# Side-chain swaps in an antibody Fv against a Barnesiella sorting-domain protein

The target was a secretion system C-terminal sorting domain-containing protein from Barnesiella sp. An22, and the sequence used may be just one domain of it.

Target sequence: MLPKSNTEAATNVITVRTRRTDREIIVTGIDGNCRTTCYTLCGQVVFAGQVANDEPIALHNTAAGVYLLDLQNETQHYTCKIIL

Starting Fv: VH: QVQLQQSGPELVKPGASVKISCKASGYISDFDLISWVKQRPGEGPEWIGRILPSFDHVSSTGKFKDKATLTADKSSNTAYIHLSSLTSEDSAVYFCARRYLPSWGDYWGQGTTLTVSS VL: DIQMTQSPASLSASVGEAVTITCRLSENISDYLAWYQQKQGKSPQLLVYRASNLEEGVPSRFSGSGSGTQFSLKINSLQPEDFGTYYCQHYSDELWTFGGGTKLEIK

Modelled complex:
């Protein structure tokens, strides 16, 4: 299942995929590394770290539900809602 | 200093619909939740639901699922509650509130009085 | 649905006294509980979030405690401006719920 995004970047389209069976998030379209934070809708941080393009983000022990993902580096800033 | 400004009081007839607005003085970020709360005279607040404006993600109680529709227009930094099929039980003050997820900011609008009478 | 029981429903106290208000929940909500003060005719104002953290600008005579299913708000050395109605509110999931309220009146 692909997460939904409210905005589309101009030339470099950031996309976020979930691997439901592995409870992983995969981001493509980022240049280099991004500072990445994933929040519950209660504001709890369930992941924080530097993430490279196409690098899996493991969320093995998170509950099913809706999360907010924030990715930022010097040239890109992207946020999206994801469903795990 | 973020402020929430709600639209003015409404006097409407039973069976009508009304749309109440809640405008933020600054922009609404991707991490802002806008909640709506109903409070009848002499009663405590009753939570209706919330919206993540940037993602159009709405959560509401079953009691209000057919009564209230939450929407937002991020370009105008405004959230809305649409109340339909109004009865006298809908007469109340309606509040909006903003919560910013990363730092737990909490701001409330001034309230909008809705009066449903014939 | 998570049920909330707030007690007492009303409370009379004198300026300078201490009071404690409690909130009990039917399910473990960790520490996702807030306390609000509401003056008549005004919107609720946040006092405490995450069970024990004071909101900016809230006097230190207010303190929150608890976790799981039982929570308390304590007000030490009551001031005239502290009279009003107090509500607990959980936010442990997407569906928020307010407690029934505690009306704090001057004796």
């Amino acid at each position: 299942m692909l997460p939904k995004s409210n905005t589309e970047a101009a030339t470099n389209v950031i996309t976020v995929r979930t691997r439901r069976t592995d409870r992983e998030i995969i981001v493509t379209g980022i240049d280099g590394n991004c500072r990445t934070t994933c929040y519950t809708l209660c504001g709890q941080v369930v992941f924080a770290g530097q993430v490279a393009n196409d690098e899996p983000i493991a969320l093995h022990n998170t509950a099913a539900g809706v999360y907010l993902l924030d990715l930022q580096n010097e040239t890109q800033h992207y946020t999206c809602k994801i469903i795990l | 200093q973020v402020q929430l400004q709600q639209s003015g009081p409404e006097l409407v007839k039973p069976g009508a619909s009304v749309k109440i607005s809640c405008k933020a003085s600054g922009y609404i970020s991707d991490f802002d939740l806008i909640s709506w709360v109903k409070q009848r005279p002499g009663e405590g607040p009753e939570w209706i639901g919330r919206i993540l404006p940037s993602f159009d993600h709405v959560s509401s109680t079953g009691k209000f699922k057919d009564k209230a529709t939450l929407t937002a227009d991020k370009s105008s930094n405004t959230a809305y509650i649409h109340l339909s099929s109004l009865t006298s039980e809908d007469s109340a003050v309606y509040f909006c509130a903003r919560r910013y997820l990363p730092s737990w900011g909490d701001y409330w609008g001034q309230g909008t009085t809705l009066t449903v009478s014939s | 649905d998570i049920q909330m029981t707030q007690s007492p429903a009303s409370l009379s106290a004198s300026v300078g006294e201490a009071v404690t208000i409690t909130c009990r929940l039917s399910e473990n909500i960790s520490d996702y509980l807030a306390w609000y003060q509401q003056k008549q005719g005004k919107s609720p104002q946040l006092l405490v979030y995450r069970a024990s953290n004071l909101e900016e600008g809230v006097p230190s005579r207010f303190s929150g405690s608890g976790s799981g299913t039982q929570f308390s708000l304590k007000i030490n050395s009551l001031q005239p401006e502290d009279f009003g109605t107090y509500y607990c509110q959980h936010y442990s999931d997407e569906l928020w719920t307010f407690g029934g309220g505690t009306k704090l009146e001057i004796k």

Residues are numbered sequentially along each chain, not by an antibody scheme. Binder residues are labelled VH or VL, and unlabelled residues belong to the target. All structures and outcomes here were computed by a model, and none was verified by measurement.

## The site

The site had two neighboring parts. One was a strand surface that included Tyr39, Val66, Leu68, Asp70, Thr79, Cys80 and Lys81. The other was a loop running from Thr40 through Leu41, Cys42 and Gly43 to Gln44.

In the starting design, CDR-H1 and CDR-H2 covered the strands. VH Asp30 made a hydrogen bond to Thr79, and VH Phe31 lay against Tyr39, Leu68, Asp70 and Thr79. VH Leu52 and VH Phe55 both met Leu68, while VH His57 touched Leu41 and Val66. In CDR-H3, VH Pro102 rested on Tyr39, and VH Leu101 and VH Trp104 faced the loop, as did VL Tyr32 and VL Glu94.

Each variant was made from the best design so far and compared with it.

## VH F55D and VL D93L

The first variant combined VH F55D with VL D93L, and it was far inferior to the starting design by the score. VH Phe55 had lain against Leu68, Cys80 and Lys81, whereas VL Asp93 had only grazed Cys42. The model could not place the variant reliably, so there were no new contacts to interpret.

Aspartate might seem a good partner for Lys81, but it also puts a charge where a ring had covered nonpolar surface. That is a plausible cause of the drop, although the paired swaps prevent assigning it to either position. Both were discarded.

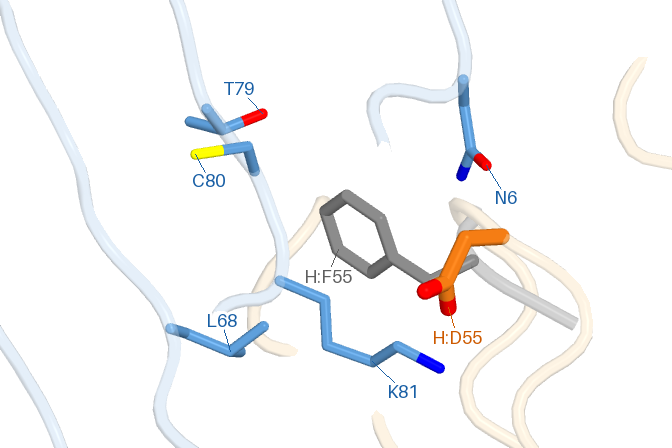
VH F55D, laid onto the earlier design's pose near Leu68, Cys80 and Lys81, with the old side chain gray, the new one orange and target residues blue. Dashes in these pictures mark polar contacts in a single prediction; the discussion ignores those that don't recur across predictions.

## VH H57Y

With VH H57Y, predicted affinity rose. The histidine in CDR-H2 had touched Leu41 and Val66, and tyrosine kept those contacts while reaching Lys81 as well. Elsewhere, VL Glu94 lost its contact with Leu41.

Lysine has a long hydrocarbon stem beneath its charged tip, and an aromatic ring can lie along it. The longer reach of tyrosine probably let it cover more of this surface. This variant became the best design so far.

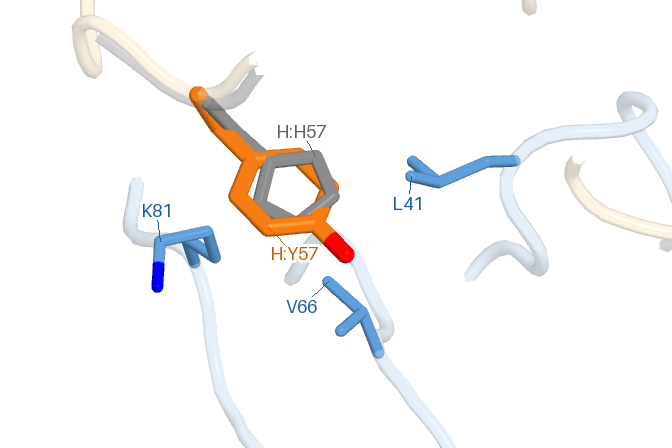
VH H57Y beside Leu41, Val66 and Lys81.

## VL Y32D

The swap VL Y32D, in CDR-L1, was computed to be unfavorable. The tyrosine had rested against Cys42 and Gln44 and formed a hydrogen bond with Gln44. Aspartate made only marginal contact with Gln44.

The short side chain seems to have given up both packing and the hydrogen bond, while bringing a charge that is costly to shield from water. VL Tyr32 was retained.

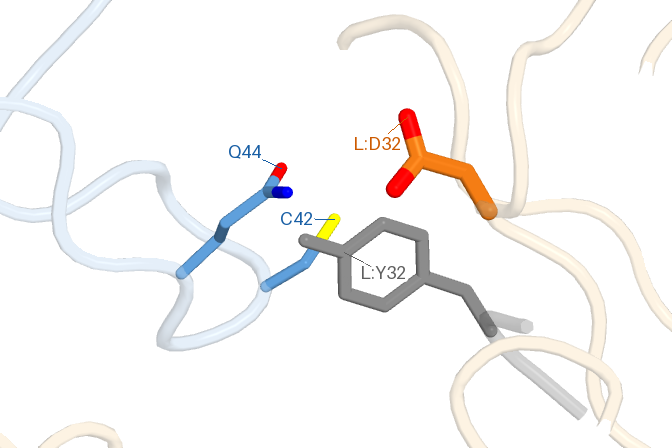
VL Y32D with Cys42 and Gln44.

## VH L101V

VH L101V, in CDR-H3, was superior by the score. Leucine had contacted Leu41 and Cys42. Valine stayed against Leu41 and exchanged Cys42 for Leu68, linking the target's loop to its strand surface.

A smaller residue can improve an interface. Valine branches close to the backbone, and its compact shape may have fitted better between the two target leucines. The swap was carried forward alongside VH H57Y.

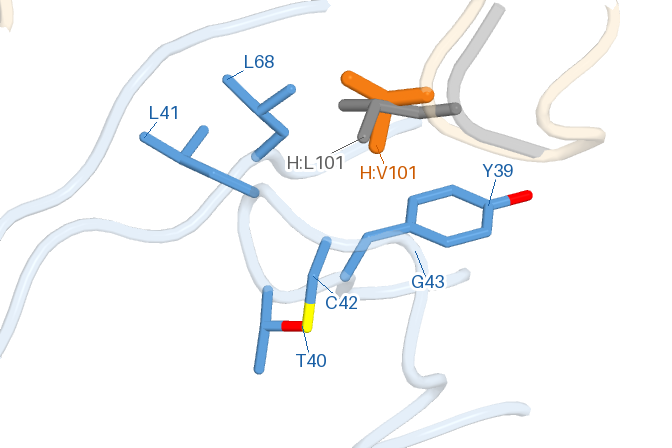
VH L101V among Tyr39, Leu41, Cys42 and Leu68.

## VH P102L

At the next position, VH P102L lowered predicted affinity. Proline and leucine both sat against Tyr39, so the contacts do not explain the difference.

Proline restricts the backbone, however, and may have held CDR-H3 in a useful shape. Its ring also stacks well on aromatic side chains. The design kept VH Pro102.

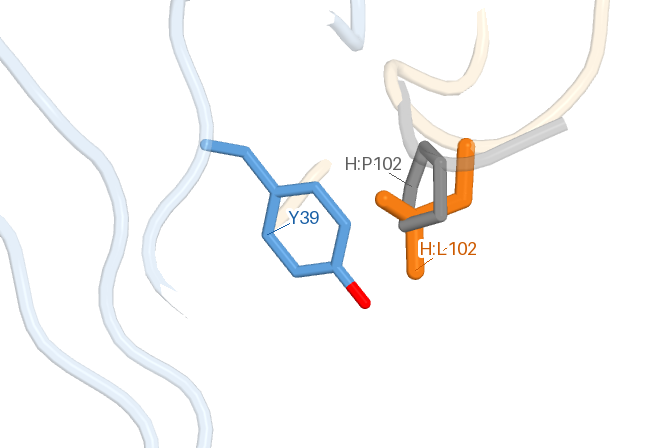
VH P102L next to Tyr39.

## VH F31Y and VH F55S

Together, VH F31Y and VH F55S were computed to be strongly unfavorable. VH Phe31 had been in contact with Tyr39, Leu68, Leu69, Asp70 and Thr79, and VH Phe55 with Leu68, Cys80 and Lys81. No trustworthy pose emerged for the variant.

One swap added a hydroxyl to a closely surrounded ring, and the other replaced a ring with a small polar group. Either could have disturbed the nonpolar cover over Leu68, and this variant could not separate their effects. Neither was kept.

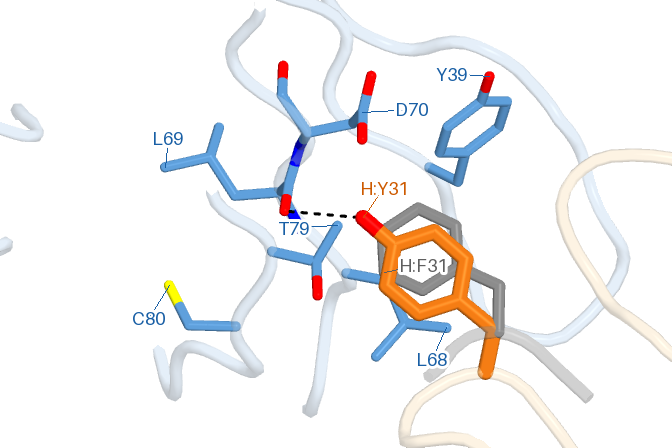
VH F31Y with Tyr39, Leu68, Asp70 and Thr79.

## VH S54T and VL Y91F

Predicted affinity rose when VH S54T was combined with VL Y91F. Neither serine nor threonine at VH position 54 made a lasting contact with the target. In CDR-L3, VL position 91 lay against Cys42 with or without its hydroxyl. Nearby, VH Phe55 gained a contact with Thr79, and VL Tyr32 lost its contact with Cys42.

Threonine may have adjusted CDR-H2 and thereby its neighbor VH Phe55, or phenylalanine may have better suited the fairly nonpolar Cys42. The gain can be credited only to the pair, and both swaps entered the best design so far.

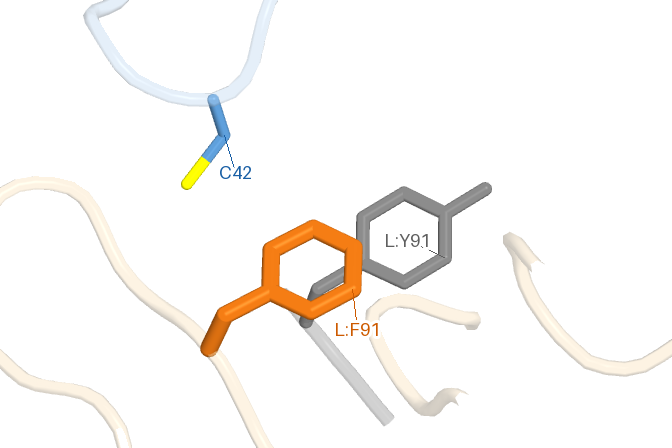
VL Y91F against Cys42.

## VH L52F

VH L52F was much inferior by the score. Leucine in this CDR-H2 position had touched Leu68, and phenylalanine touched both Leu68 and Leu41. VL Phe91, meanwhile, came away from Cys42.

The added contact evidently did not mean a better fit. A rigid ring may have crowded this central position and shifted the Fv against the target's loop. VH Leu52 stayed.

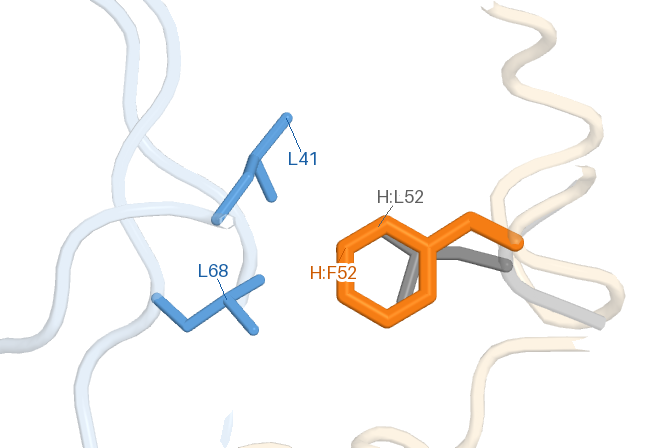
VH L52F with Leu41 and Leu68.

## VH F31Y

On its own, VH F31Y made predicted affinity fall sharply. Tyrosine preserved the contacts with Tyr39, Leu68, Asp70 and Thr79 and added a hydrogen bond to Asp70. The surrounding interface rearranged, though: VH Leu52 moved from Leu68 to Leu41, VH Phe55 left Thr79, and VH Trp104 left Gly43. VL Tyr32 picked up Cys42, and VL Trp96 picked up Leu41.

A new hydrogen bond must repay the cost of stripping water from both partners, and making room for the hydroxyl may also have displaced useful packing. The swap was rejected. Its effect here also means that the earlier double variant says little about VH F55S itself.

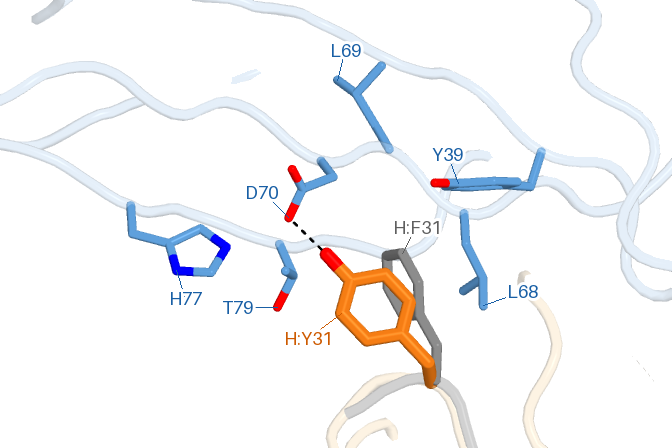
VH F31Y surrounded by Tyr39, Leu68, Asp70 and Thr79.

## VH Y57R

The swap VH Y57R was computed to be highly unfavorable. In the best design so far, the tyrosine lay against Val66 and Lys81. Arginine still met Val66, but it brought its positive charge close to that of Lys81. VH Leu52 also lost Leu68, while VL Tyr32 gained Cys42.

Repulsion, together with the loss of the ring, is the likely explanation. Of histidine, tyrosine and arginine, the large neutral aromatic fared best here, and it remained in place.

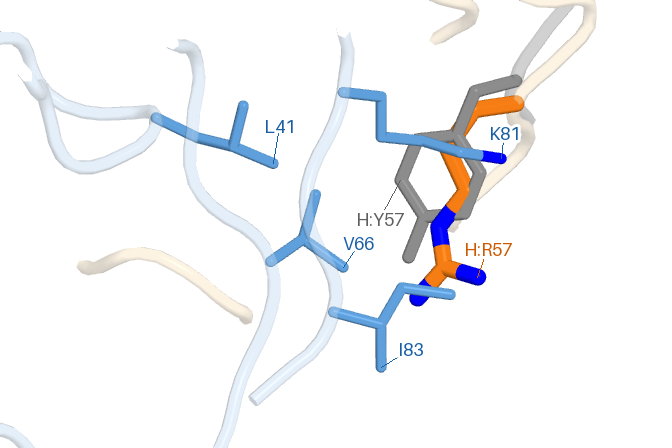
VH Y57R near Val66 and Lys81.

## VH L52W

With VH L52W, the variant was far inferior by the score. Where leucine had touched only Leu68, tryptophan spread across Leu41, Val66, Leu68 and Lys81. At the same time, VH Phe31 lost Tyr39, VH Phe55 lost Thr79 and VH Trp104 lost Gly43, although VL Tyr32 gained Cys42.

As with phenylalanine, the larger residue made more contacts of its own while others were lost. Both results suggest that this space suited leucine and that an aromatic ring acted as a wedge. The swap was dropped.

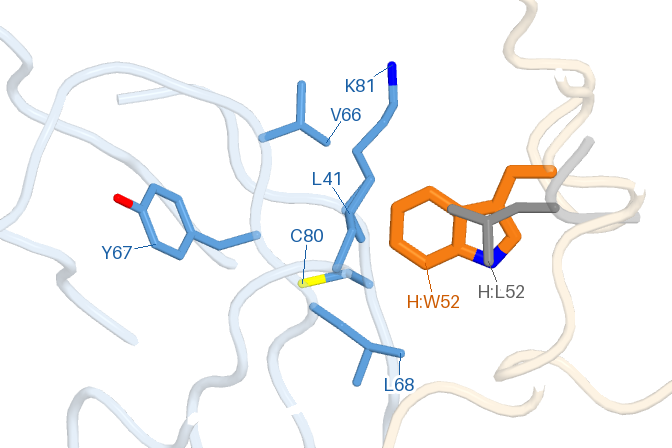
VH L52W among Leu41, Val66, Leu68 and Lys81.

## VL E94P

VL E94P left predicted affinity about the same. The glutamate in CDR-L3 had only brushed Val66, and proline had no persistent target contact. VL Trp96 gained Leu41 and Cys42, and VL Tyr32 gained Cys42, while VL Phe91 lost Cys42 and VH Trp104 lost Gly43.

This position appeared peripheral, with the nearby gains and losses perhaps cancelling. The swap was not adopted.

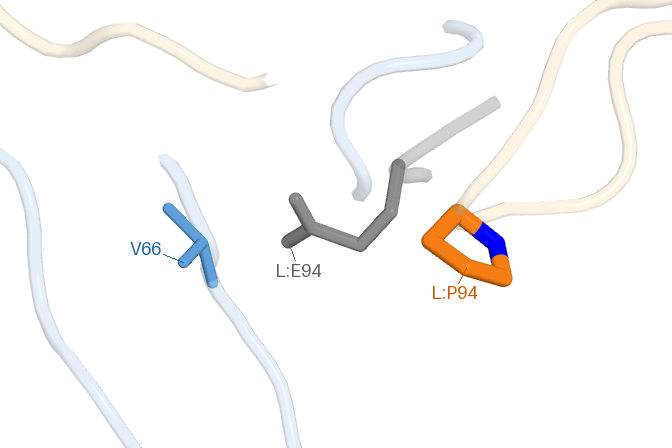
VL E94P near Val66.

## VL Y32N

VL Y32N was computed to be roughly neutral. Tyrosine had both packed against Gln44 and hydrogen-bonded to it, whereas asparagine only skimmed Cys42 and Gln44. Other residues may have compensated: VL Asp31 formed a hydrogen bond to Gln44, and VH Trp104 formed one to the backbone of Cys42 while losing Gly43. VH Leu52 also reached Leu41.

Asparagine and aspartate are similar in size, so the earlier penalty for VL Y32D may have owed more to charge than to the missing ring. That inference is tentative, because the two swaps were made in different backgrounds. VL Tyr32 was left in place.

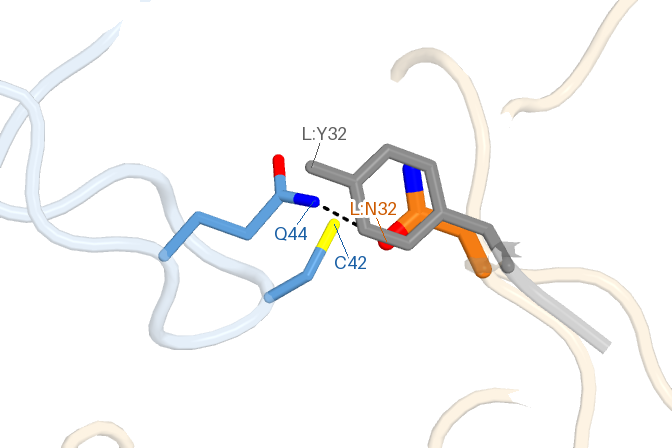
VL Y32N with Cys42 and Gln44.

## VL D93K

Reversing a charge with VL D93K made no clear difference to the score. Aspartate had lightly touched Thr40, Leu41 and Cys42, and lysine held no stable contact. VH Leu52 and VL Trp96 gained Leu41, and VL Tyr32 replaced VL Phe91 against Cys42 but lost its hydrogen bond to Gln44.

Tolerance of either charge suggests a side chain facing mostly into solvent. The best design so far was unchanged.

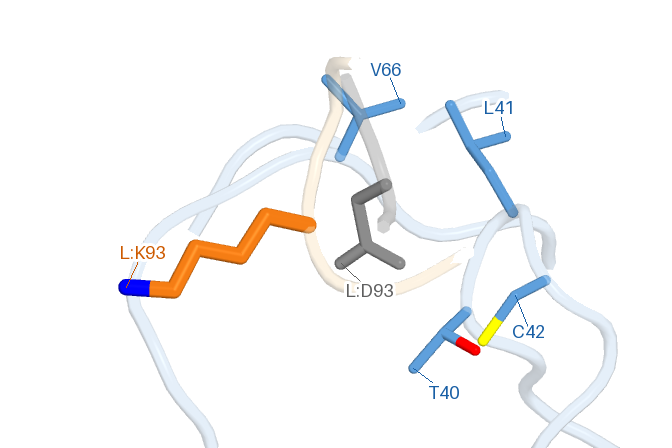
VL D93K near Thr40, Leu41 and Cys42.

## VL D93N

With VL D93N, predicted affinity was essentially level. Of the aspartate's faint contacts with Thr40, Leu41 and Cys42, asparagine kept only Cys42. VH Leu52 gained a contact with Leu41.

Negative, positive and neutral polar residues thus performed alike here, which fits a position at the rim of the interface. This swap was not carried forward.

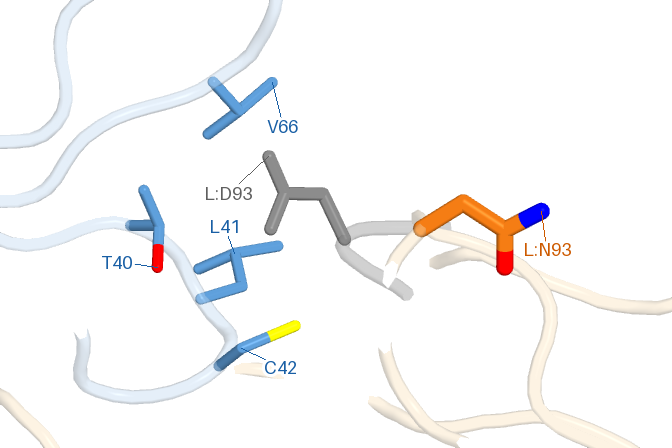
VL D93N near Thr40, Leu41 and Cys42.

## The best design

The best design overall carried VH S54T, VH H57Y, VH L101V and VL Y91F. It was far superior to the starting design by the score, although the model had only moderate confidence in its interface.

Final Fv: VH: QVQLQQSGPELVKPGASVKISCKASGYISDFDLISWVKQRPGEGPEWIGRILPTFDYVSSTGKFKDKATLTADKSSNTAYIHLSSLTSEDSAVYFCARRYVPSWGDYWGQGTTLTVSS VL: DIQMTQSPASLSASVGEAVTITCRLSENISDYLAWYQQKQGKSPQLLVYRASNLEEGVPSRFSGSGSGTQFSLKINSLQPEDFGTYYCQHFSDELWTFGGGTKLEIK

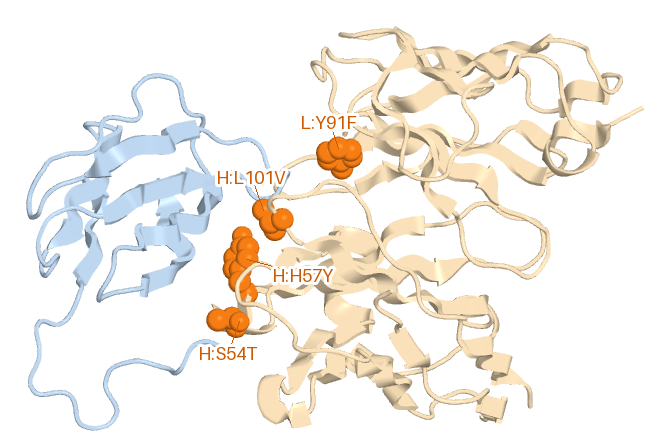
The final complex, with the target pale blue, the binder pale orange and the side chains that differ from the start as orange spheres.

## What this target wants from a binder

The predictions favor close-fitting, mostly nonpolar cover over Leu68 and Leu41, supplied chiefly by VH. That meant phenylalanine at VH position 31, leucine at VH 52 and compact valine at VH 101, with VH Pro102 against Tyr39 and a neutral aromatic, VH Tyr57, across Val66 and Lys81. VH Phe55 covered Leu68, Thr79, Cys80 and Lys81 and seems worth keeping, though it was never swapped alone.

Around this core, VH Trp104 and VL Phe91 lay against Cys42, the latter favored only as a pair with VH Thr54. Hydrogen bonds ran from VH Asp30 to Thr79, from VL Tyr32 to Gln44, and from VH Arg99 to the backbone of Leu41 and Cys42. The contributions of VH Asp30, VH Arg99 and VH Trp104 were not probed. VL positions 93 and 94 tolerated the single swaps tried but gained nothing from them.

The predictions argue against an aromatic ring at VH 52, a hydroxyl on the ring at VH 31, a positive charge at VH 57 beside Lys81, leucine in place of VH Pro102, and aspartate at VL 32. On this surface, an extra contact or hydrogen bond is expected to help only if the surrounding core keeps its fit.